The target is an FkbM family methyltransferase from Paenibacillus, possibly a single domain of it.

Target sequence: MLQYIQNDEIEKVMVETEPLSMRIEDIGFVNILKIDIEGAEYQAFLGLENNLKNKMIGSIVFELNKLRIGEEWYDFYEFLNKLRMIYGWEFYTLSVDGDLVLSDLKEFFTLDFVENVVMVLK

Starting minibinder: QRRRDFAAVERYAKKVAKREKEEAKENGEDENKEVITIMVVVYVYEDEDGEERIGIEMGIYLN

A model of the two together, with the target as the first chain:
């Protein structure tokens, strides 16, 4: 990684997501990525940006918790919306039976909590 | 609670694996092609000094 950040919380997140991105590069393609990182989702997605743009991941399951994500909330929305508009990702929720339910990304960000958001590469 | 969180994802993964297998069969491809799921989970633990620390666990699952 060429970027250096001295804040301990930021360094930990960037280090952890960097090994994941390298692991996905080594594998080549991952069908499903489940992320459960308690509010650090945007930082994880930033670390995965190349994998997301290069179509190396089939779908991603993650949590949207406004309180835990905090001040990065709108930045995260803009990032995901760019993925939807430019890179063809579609957004769903996941039913308890494992079925995808087509949904609206903007609507998710009007809620305090969505347990399982699924984004799928088209 | 972690187990409950994963139940729907596990069911989804099985459906994805089933779909990939059917498509491979229809296309004359290798039906034993692996479907790769990565699960990344954050956990909290105490170090030797009693300080809370955050770890990340990555599991790679093949179907």
């Amino acid at each position: 990684m060429l970027q250096y950040i001295q804040n301990d919380e930021i360094e930990k997140v960037m280090v952890e997501t960097e090994p994941l991105s390298m692991r996905i590069e080594d594998i080549g393609f991952v069908n499903i990525l489940k992320i459960d990182i308690e509010g650090a989702e945007y930082q994880a997605f930033l670390g995965l940006e190349n994998n997301l743009k290069n179509k190396m991941i089939g779908s991603i399951v993650f949590e949207l918790n406004k309180l835990r994500i905090g001040e990065e909330w709108y930045d995260f929305y803009e990032f995901l919306n760019k993925l939807r508009m430019i890179y063809g990702w579609e957004f769903y929720t996941l039913s308890v039976d494992g079925d995808l339910v087509l949904s609206d990304l903007k609507e998710f960000f009007t809620l305090d909590f969505v347990e399982n958001v699924v984004m799928v590469l088209k | 609670q972690r187990r409950r969180d994963f139940a729907a994802v596990e069911r989804y993964a099985k459906k994805v694996a089933k779909r990939e297998k059917e498509e491979a069969k229809e296309n004359g491809e290798d039906e034993n092609k692996e479907v790769i799921t990565i699960m990344v989970v954050v956990y909290v633990y105490e170090d030797e000094d009693g300080e809370e620390r955050i770890g990340i666990e990555m599991g790679i699952y093949l179907n």

All structures and outcomes described here come from computational prediction, and none has been measured experimentally.

The mutant I36P/V44D is predicted to be advantageous. In the binder loop leading into the first strand, Ile36 had formed backbone hydrogen bonds with target Asn31 and Ile32. Proline has no amide hydrogen to donate, and Pro36 only grazes Asn31. The binder resettles, with its Ile38 taking over those bonds. Further along the strand, Asp44 pairs backbone to backbone with target Asp36 and touches Ile37, where Val44 had no lasting contact, although its charge lies near target Glu38. The new strand pairing may explain the gain, but the two changes cannot be separated. Both enter the baseline.

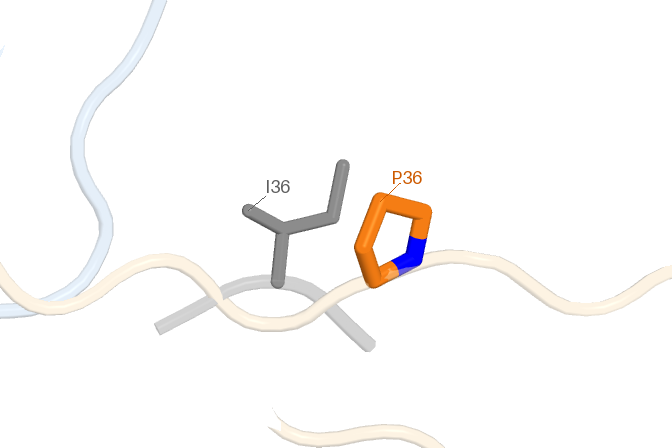
I36P with the old binder laid onto the new pose, the old side chain gray and the new one orange; target residues, blue in close-ups, are too distant to appear here. Throughout, dashed lines are the polar contacts of just the one model drawn; the discussion ignores those that don't recur across predictions.

With T37Y, computed binding goes down. Binder Tyr37, on the first strand, lies against target Asn31 just as Thr37 did. Binder Ile38 gains contact with target Val30, and binder Glu20 loses a hydrogen bond to Asn31. The ring finds no new partner, and a smaller, beta-branched side chain may suit this strand position better. Thr37 stays.

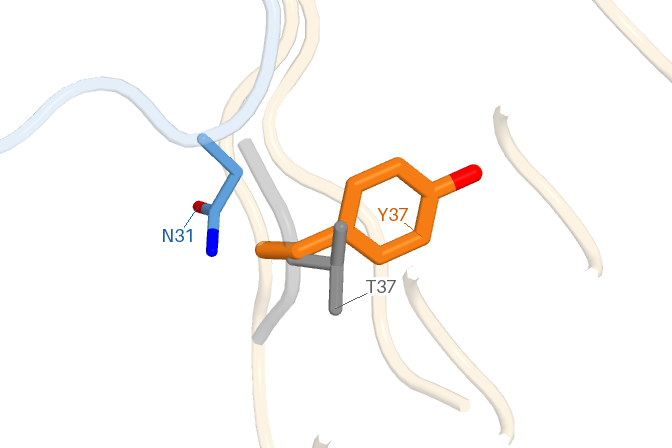
T37Y beside target Asn31.

Y12I/I38Y is predicted to be severely damaging, and the binder can no longer be placed reliably. Tyr12, on the binder's helix, had nestled among target Ile32, Val61, Leu94, Gly98, Leu100 and Val118 while hydrogen bonding to Ser59. Isoleucine has neither that reach nor a hydroxyl. Binder Ile38 had rested against target Ile27, where a tyrosine might crowd the paired strands. Either change could be responsible, and neither is kept.

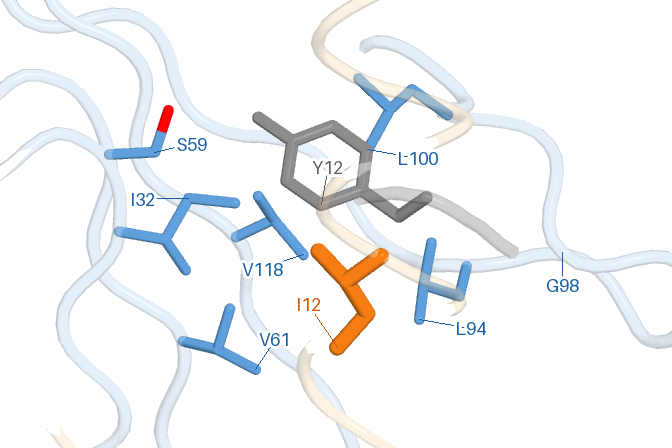
Y12I with target Ile32, Ser59, Val61, Leu94, Gly98, Leu100 and Val118.

For F6Y, computed binding goes up. In the baseline, Phe6 of the binder's N-terminal loop has no persistent partner. Tyr6 lies against target Lys34 and Asp36 and hydrogen bonds to the latter, so the added hydroxyl probably anchors the ring on this charged surface. The binder also moves, ending an approach between the like charges of its Asp5 and target Glu63. Tyr6 joins the baseline.

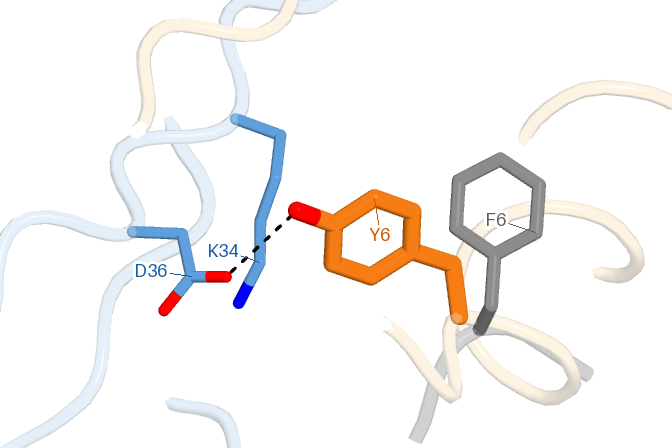
F6Y with target Lys34 and Asp36.

The change M39Q is predicted to be damaging. Both side chains reach from the binder's first strand to target Ile32, but a polar amide is probably a poorer neighbor for isoleucine than methionine is. The binder repositions, adding contacts from its Arg4, Tyr43 and Ile56 to target Asp36, Met14 and Val15, respectively, without making up the loss. Met39 remains.

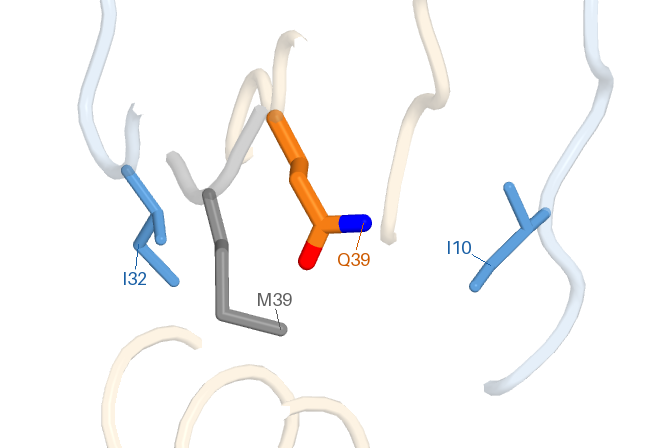
M39Q with target Ile10 and Ile32.

Computed binding goes down sharply for R53E/I60L. Both positions are on the binder's second strand, and neither holds a contact before or after. The binder nevertheless sits differently, its Tyr6 losing contact with target Asp36 and its Ile38 leaving Ile27. The charge reversal could disfavor approach to an acidic target or disturb the binder's fold, but direct contacts do not explain the drop. The baseline stands.

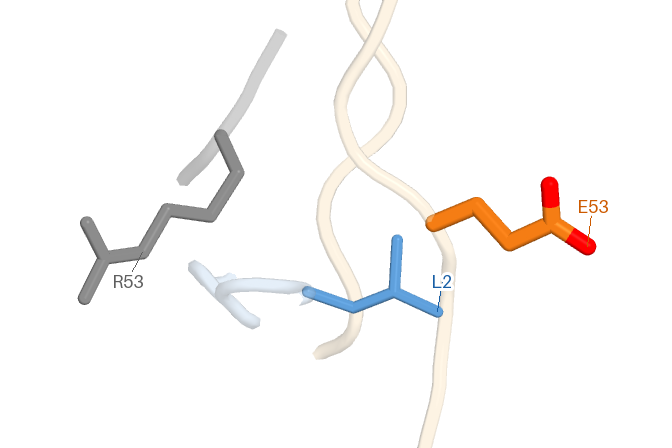
R53E near target Leu2, with the old binder laid onto the new pose.

T37V/G59E is predicted to be advantageous. Binder Val37 keeps threonine's branched shape and its contact with target Asn31. Glu59, on the second strand, has no regular target partner, just like the glycine before it. Binder Glu20 loses its hydrogen bond to Asn31, as it did with T37Y, so that bond seems not to decide the outcome. The contacts leave the gain unexplained, though valine favors strands and replacing glycine may steady the sheet. Both changes are carried forward.

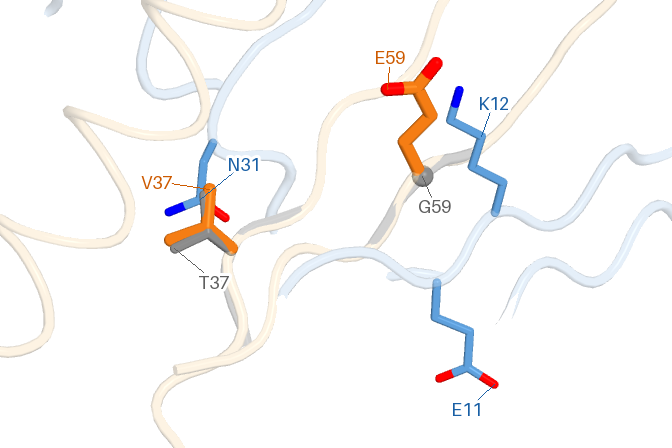
T37V/G59E with target Glu11, Lys12 and Asn31, the old binder laid onto the new pose.

In the mutant R4K/N63L, computed binding goes down. Arg4, in the binder's N-terminal loop, had formed salt bridges with target Asp36, Glu38 and Glu63, of which Lys4 retains only Asp36. Binder residue 63, at the C-terminus, stays clear of the target in both forms. The binder also slides, and its Ile38 loses its backbone bonds to target Asn31. This mutant alone cannot show which change matters, and both are dropped.

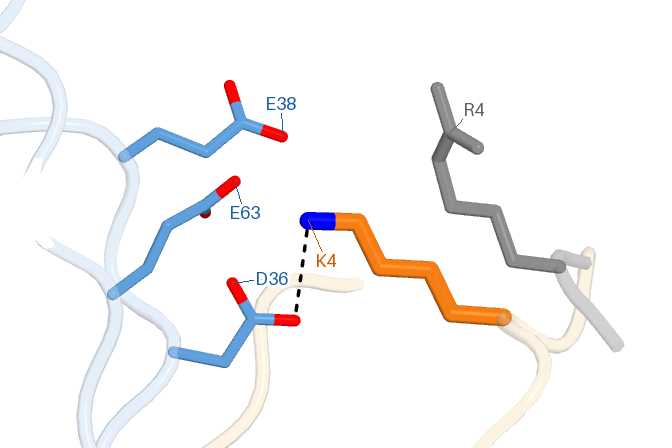
R4K with target Asp36, Glu38 and Glu63, the old binder laid onto the new pose.

Q1Y is predicted to be tolerated, with no appreciable difference. Neither glutamine nor tyrosine at the binder's N-terminal tip settles onto the target, so the ring presumably has nothing to contribute. The baseline keeps Gln1.

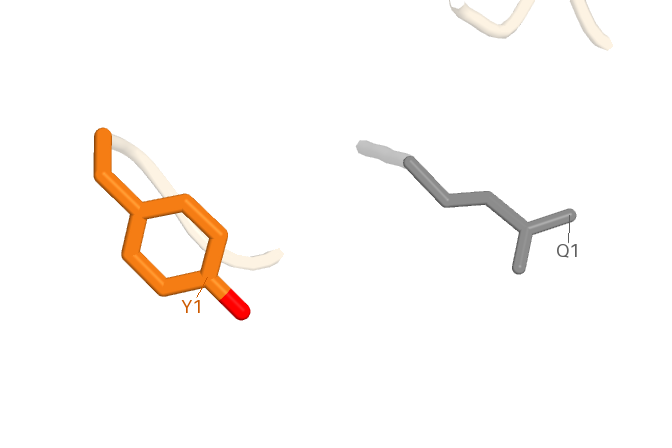
Q1Y with the old binder laid onto the new pose and no target residue close enough to draw.

R4K/A7S leaves computed binding about level. This time binder Lys4 keeps none of arginine's salt bridges, and helix position 7 is out of contact as either alanine or serine. Binder Val42 also loses touch with target Ile37. Unless Ser7 compensates, the Arg4 salt bridges are worth less than they appear, perhaps because water competes for exposed charges. Neither change is adopted.

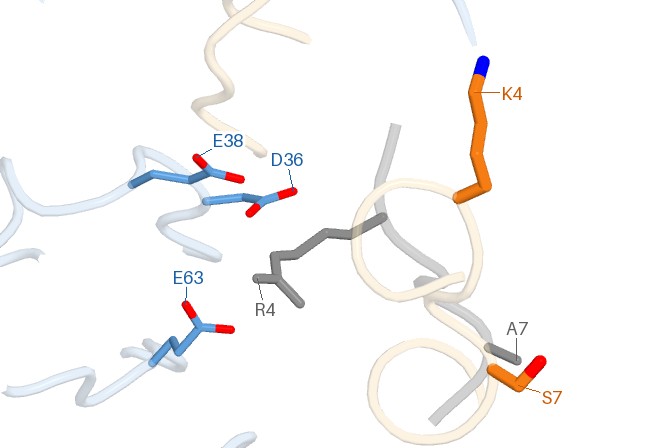
R4K/A7S with target Asp36, Glu38 and Glu63.

The pair V41I/I60L is predicted to be tolerated, without a gain. On the binder's first strand, Ile41 rests against target Lys34 as valine did. Binder position 60 trades a glancing contact with target Ile10 for one with Glu9, and Val42 again parts from target Ile37. The result points to R53E as the likelier cause of the earlier drop with I60L, although the baseline has since changed. Val41 and Ile60 stay.

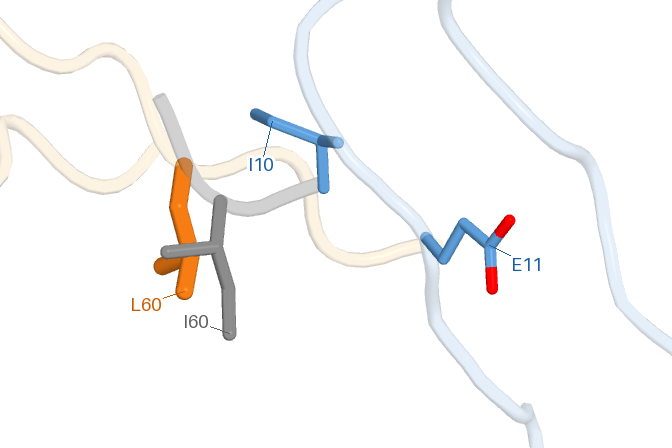
I60L with target Ile10 and Glu11.

With R4K/E59P, computed binding goes down steeply. Binder Lys4 leaves arginine's acidic partners and only brushes target Glu115. Pro59 reaches target Ile27, which Glu59 did not, but the binder is displaced: its Met58 loses Ile27 and its Asp5 nears the like charge of target Glu63. Since R4K was tolerated alongside A7S, the main suspect is proline, which can disrupt a strand's backbone bonding. The mutant is set aside.

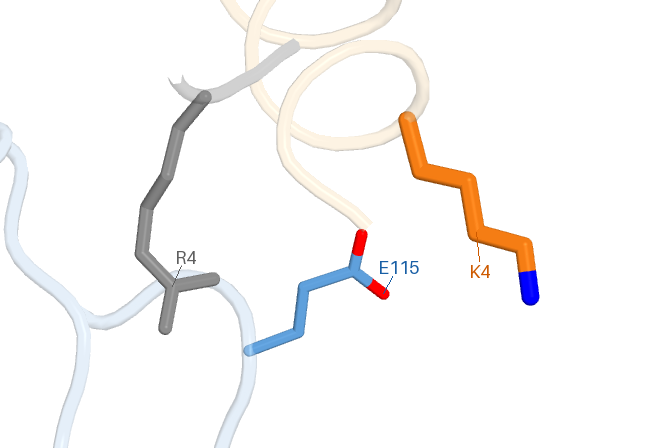
R4K near target Glu115, with the old binder laid onto the new pose.

V42A/E59R is predicted to be damaging. Binder Val42 had nestled against target Leu20, Ile35 and Ile37, with backbone bonds to Lys34 and Asp36. Ala42 keeps only Ile37 and the Asp36 pairing, and as the binder moves, its Ile38 leaves target Ile27. Binder Arg59, like glutamate, has no stable partner. Lost hydrophobic burial at position 42 is a plausible cause, though the charge reversal may contribute. The baseline is retained.

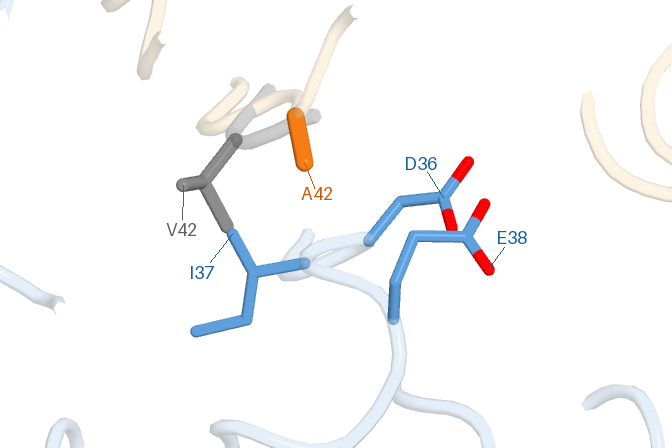
V42A with target Asp36, Ile37 and Glu38, the old binder laid onto the new pose.

Computed binding is essentially unchanged by E20R/D44A. On the binder's helix, Glu20 only skimmed target Asn31, and Arg20 makes no lasting contact. Binder Ala44 preserves the backbone pairing with target Asp36, although both it and Val42 lose target Ile37. This suggests that position 44 contributes through its backbone more than its carboxylate. Glu20 and Asp44 remain.

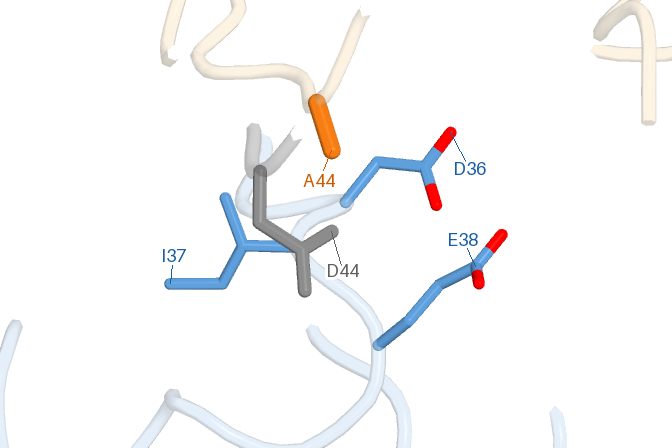
D44A with target Asp36, Ile37 and Glu38.

I60T is predicted to be tolerated, with little effect either way. Binder Ile60 had only a faint contact with target Ile10, and the smaller, polar threonine has none that persists, consistent with a peripheral position. The change is not taken up.

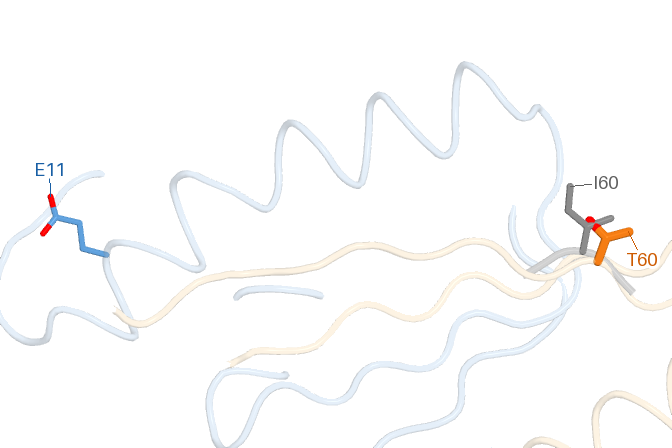
I60T near target Glu11.

For N63L on its own, computed binding goes down. The binder's last residue has no sustained target contact either way, yet the binder slides: its Tyr6 loses contact with target Asp36, and its Ile38 loses backbone pairing with Asn31. The effect appears indirect, and its mechanism is unclear. It could account for the R4K/N63L result without any cost from lysine. Asn63 stays.

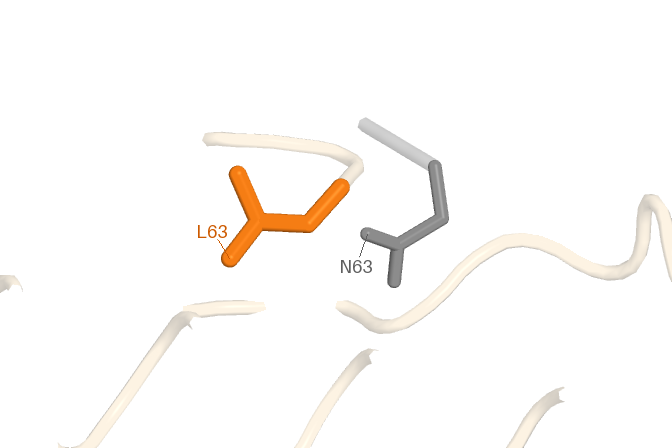
N63L with the old binder laid onto the new pose and no target residue close enough to draw.

The best design carries F6Y/I36P/T37V/V44D/G59E. Its predicted binding is far better than that of the starting design, and its interface is modelled with confidence.

Final sequence: QRRRDYAAVERYAKKVAKREKEEAKENGEDENKEVPVIMVVVYDYEDEDGEERIGIEMEIYLN

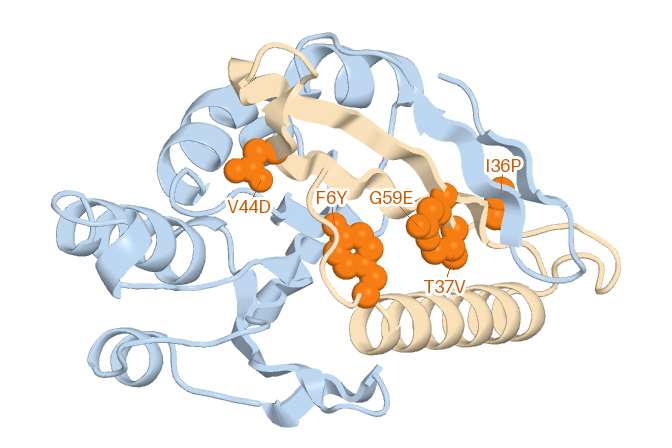
The final complex, with the target pale blue, the binder pale orange and side chains that differ from the start as orange spheres.

Against this target, the predictions favor a binder strand that pairs, through residues 38, 40, 42 and 44, with the target backbone from Asn31 to Asp36. Its core side chains are hydrophobic: Ile38 against target Ile27, Met39 against Ile32, Val40 against Val30 and Leu33, and Val42 against Leu20, Ile35 and Ile37. On the binder's helix, Tyr12 fills the hydrophobic patch around target Val61 and Leu94 and bonds to Ser59, although its contribution is never isolated. At binder position 6, tyrosine is preferred to phenylalanine, probably because its hydroxyl reaches target Asp36.

Binder positions 1, 4, 7, 20, 41 and 60, and the side chain at 44, appear to allow some variation. The predictions disfavor tyrosine at binder position 37, glutamine at 39 and leucine at 63. With less certainty, because these changes come in pairs, they also argue against shrinking Tyr12 or Val42, enlarging Ile38, reversing the charge of Arg53 or Glu59, and placing proline in the second strand.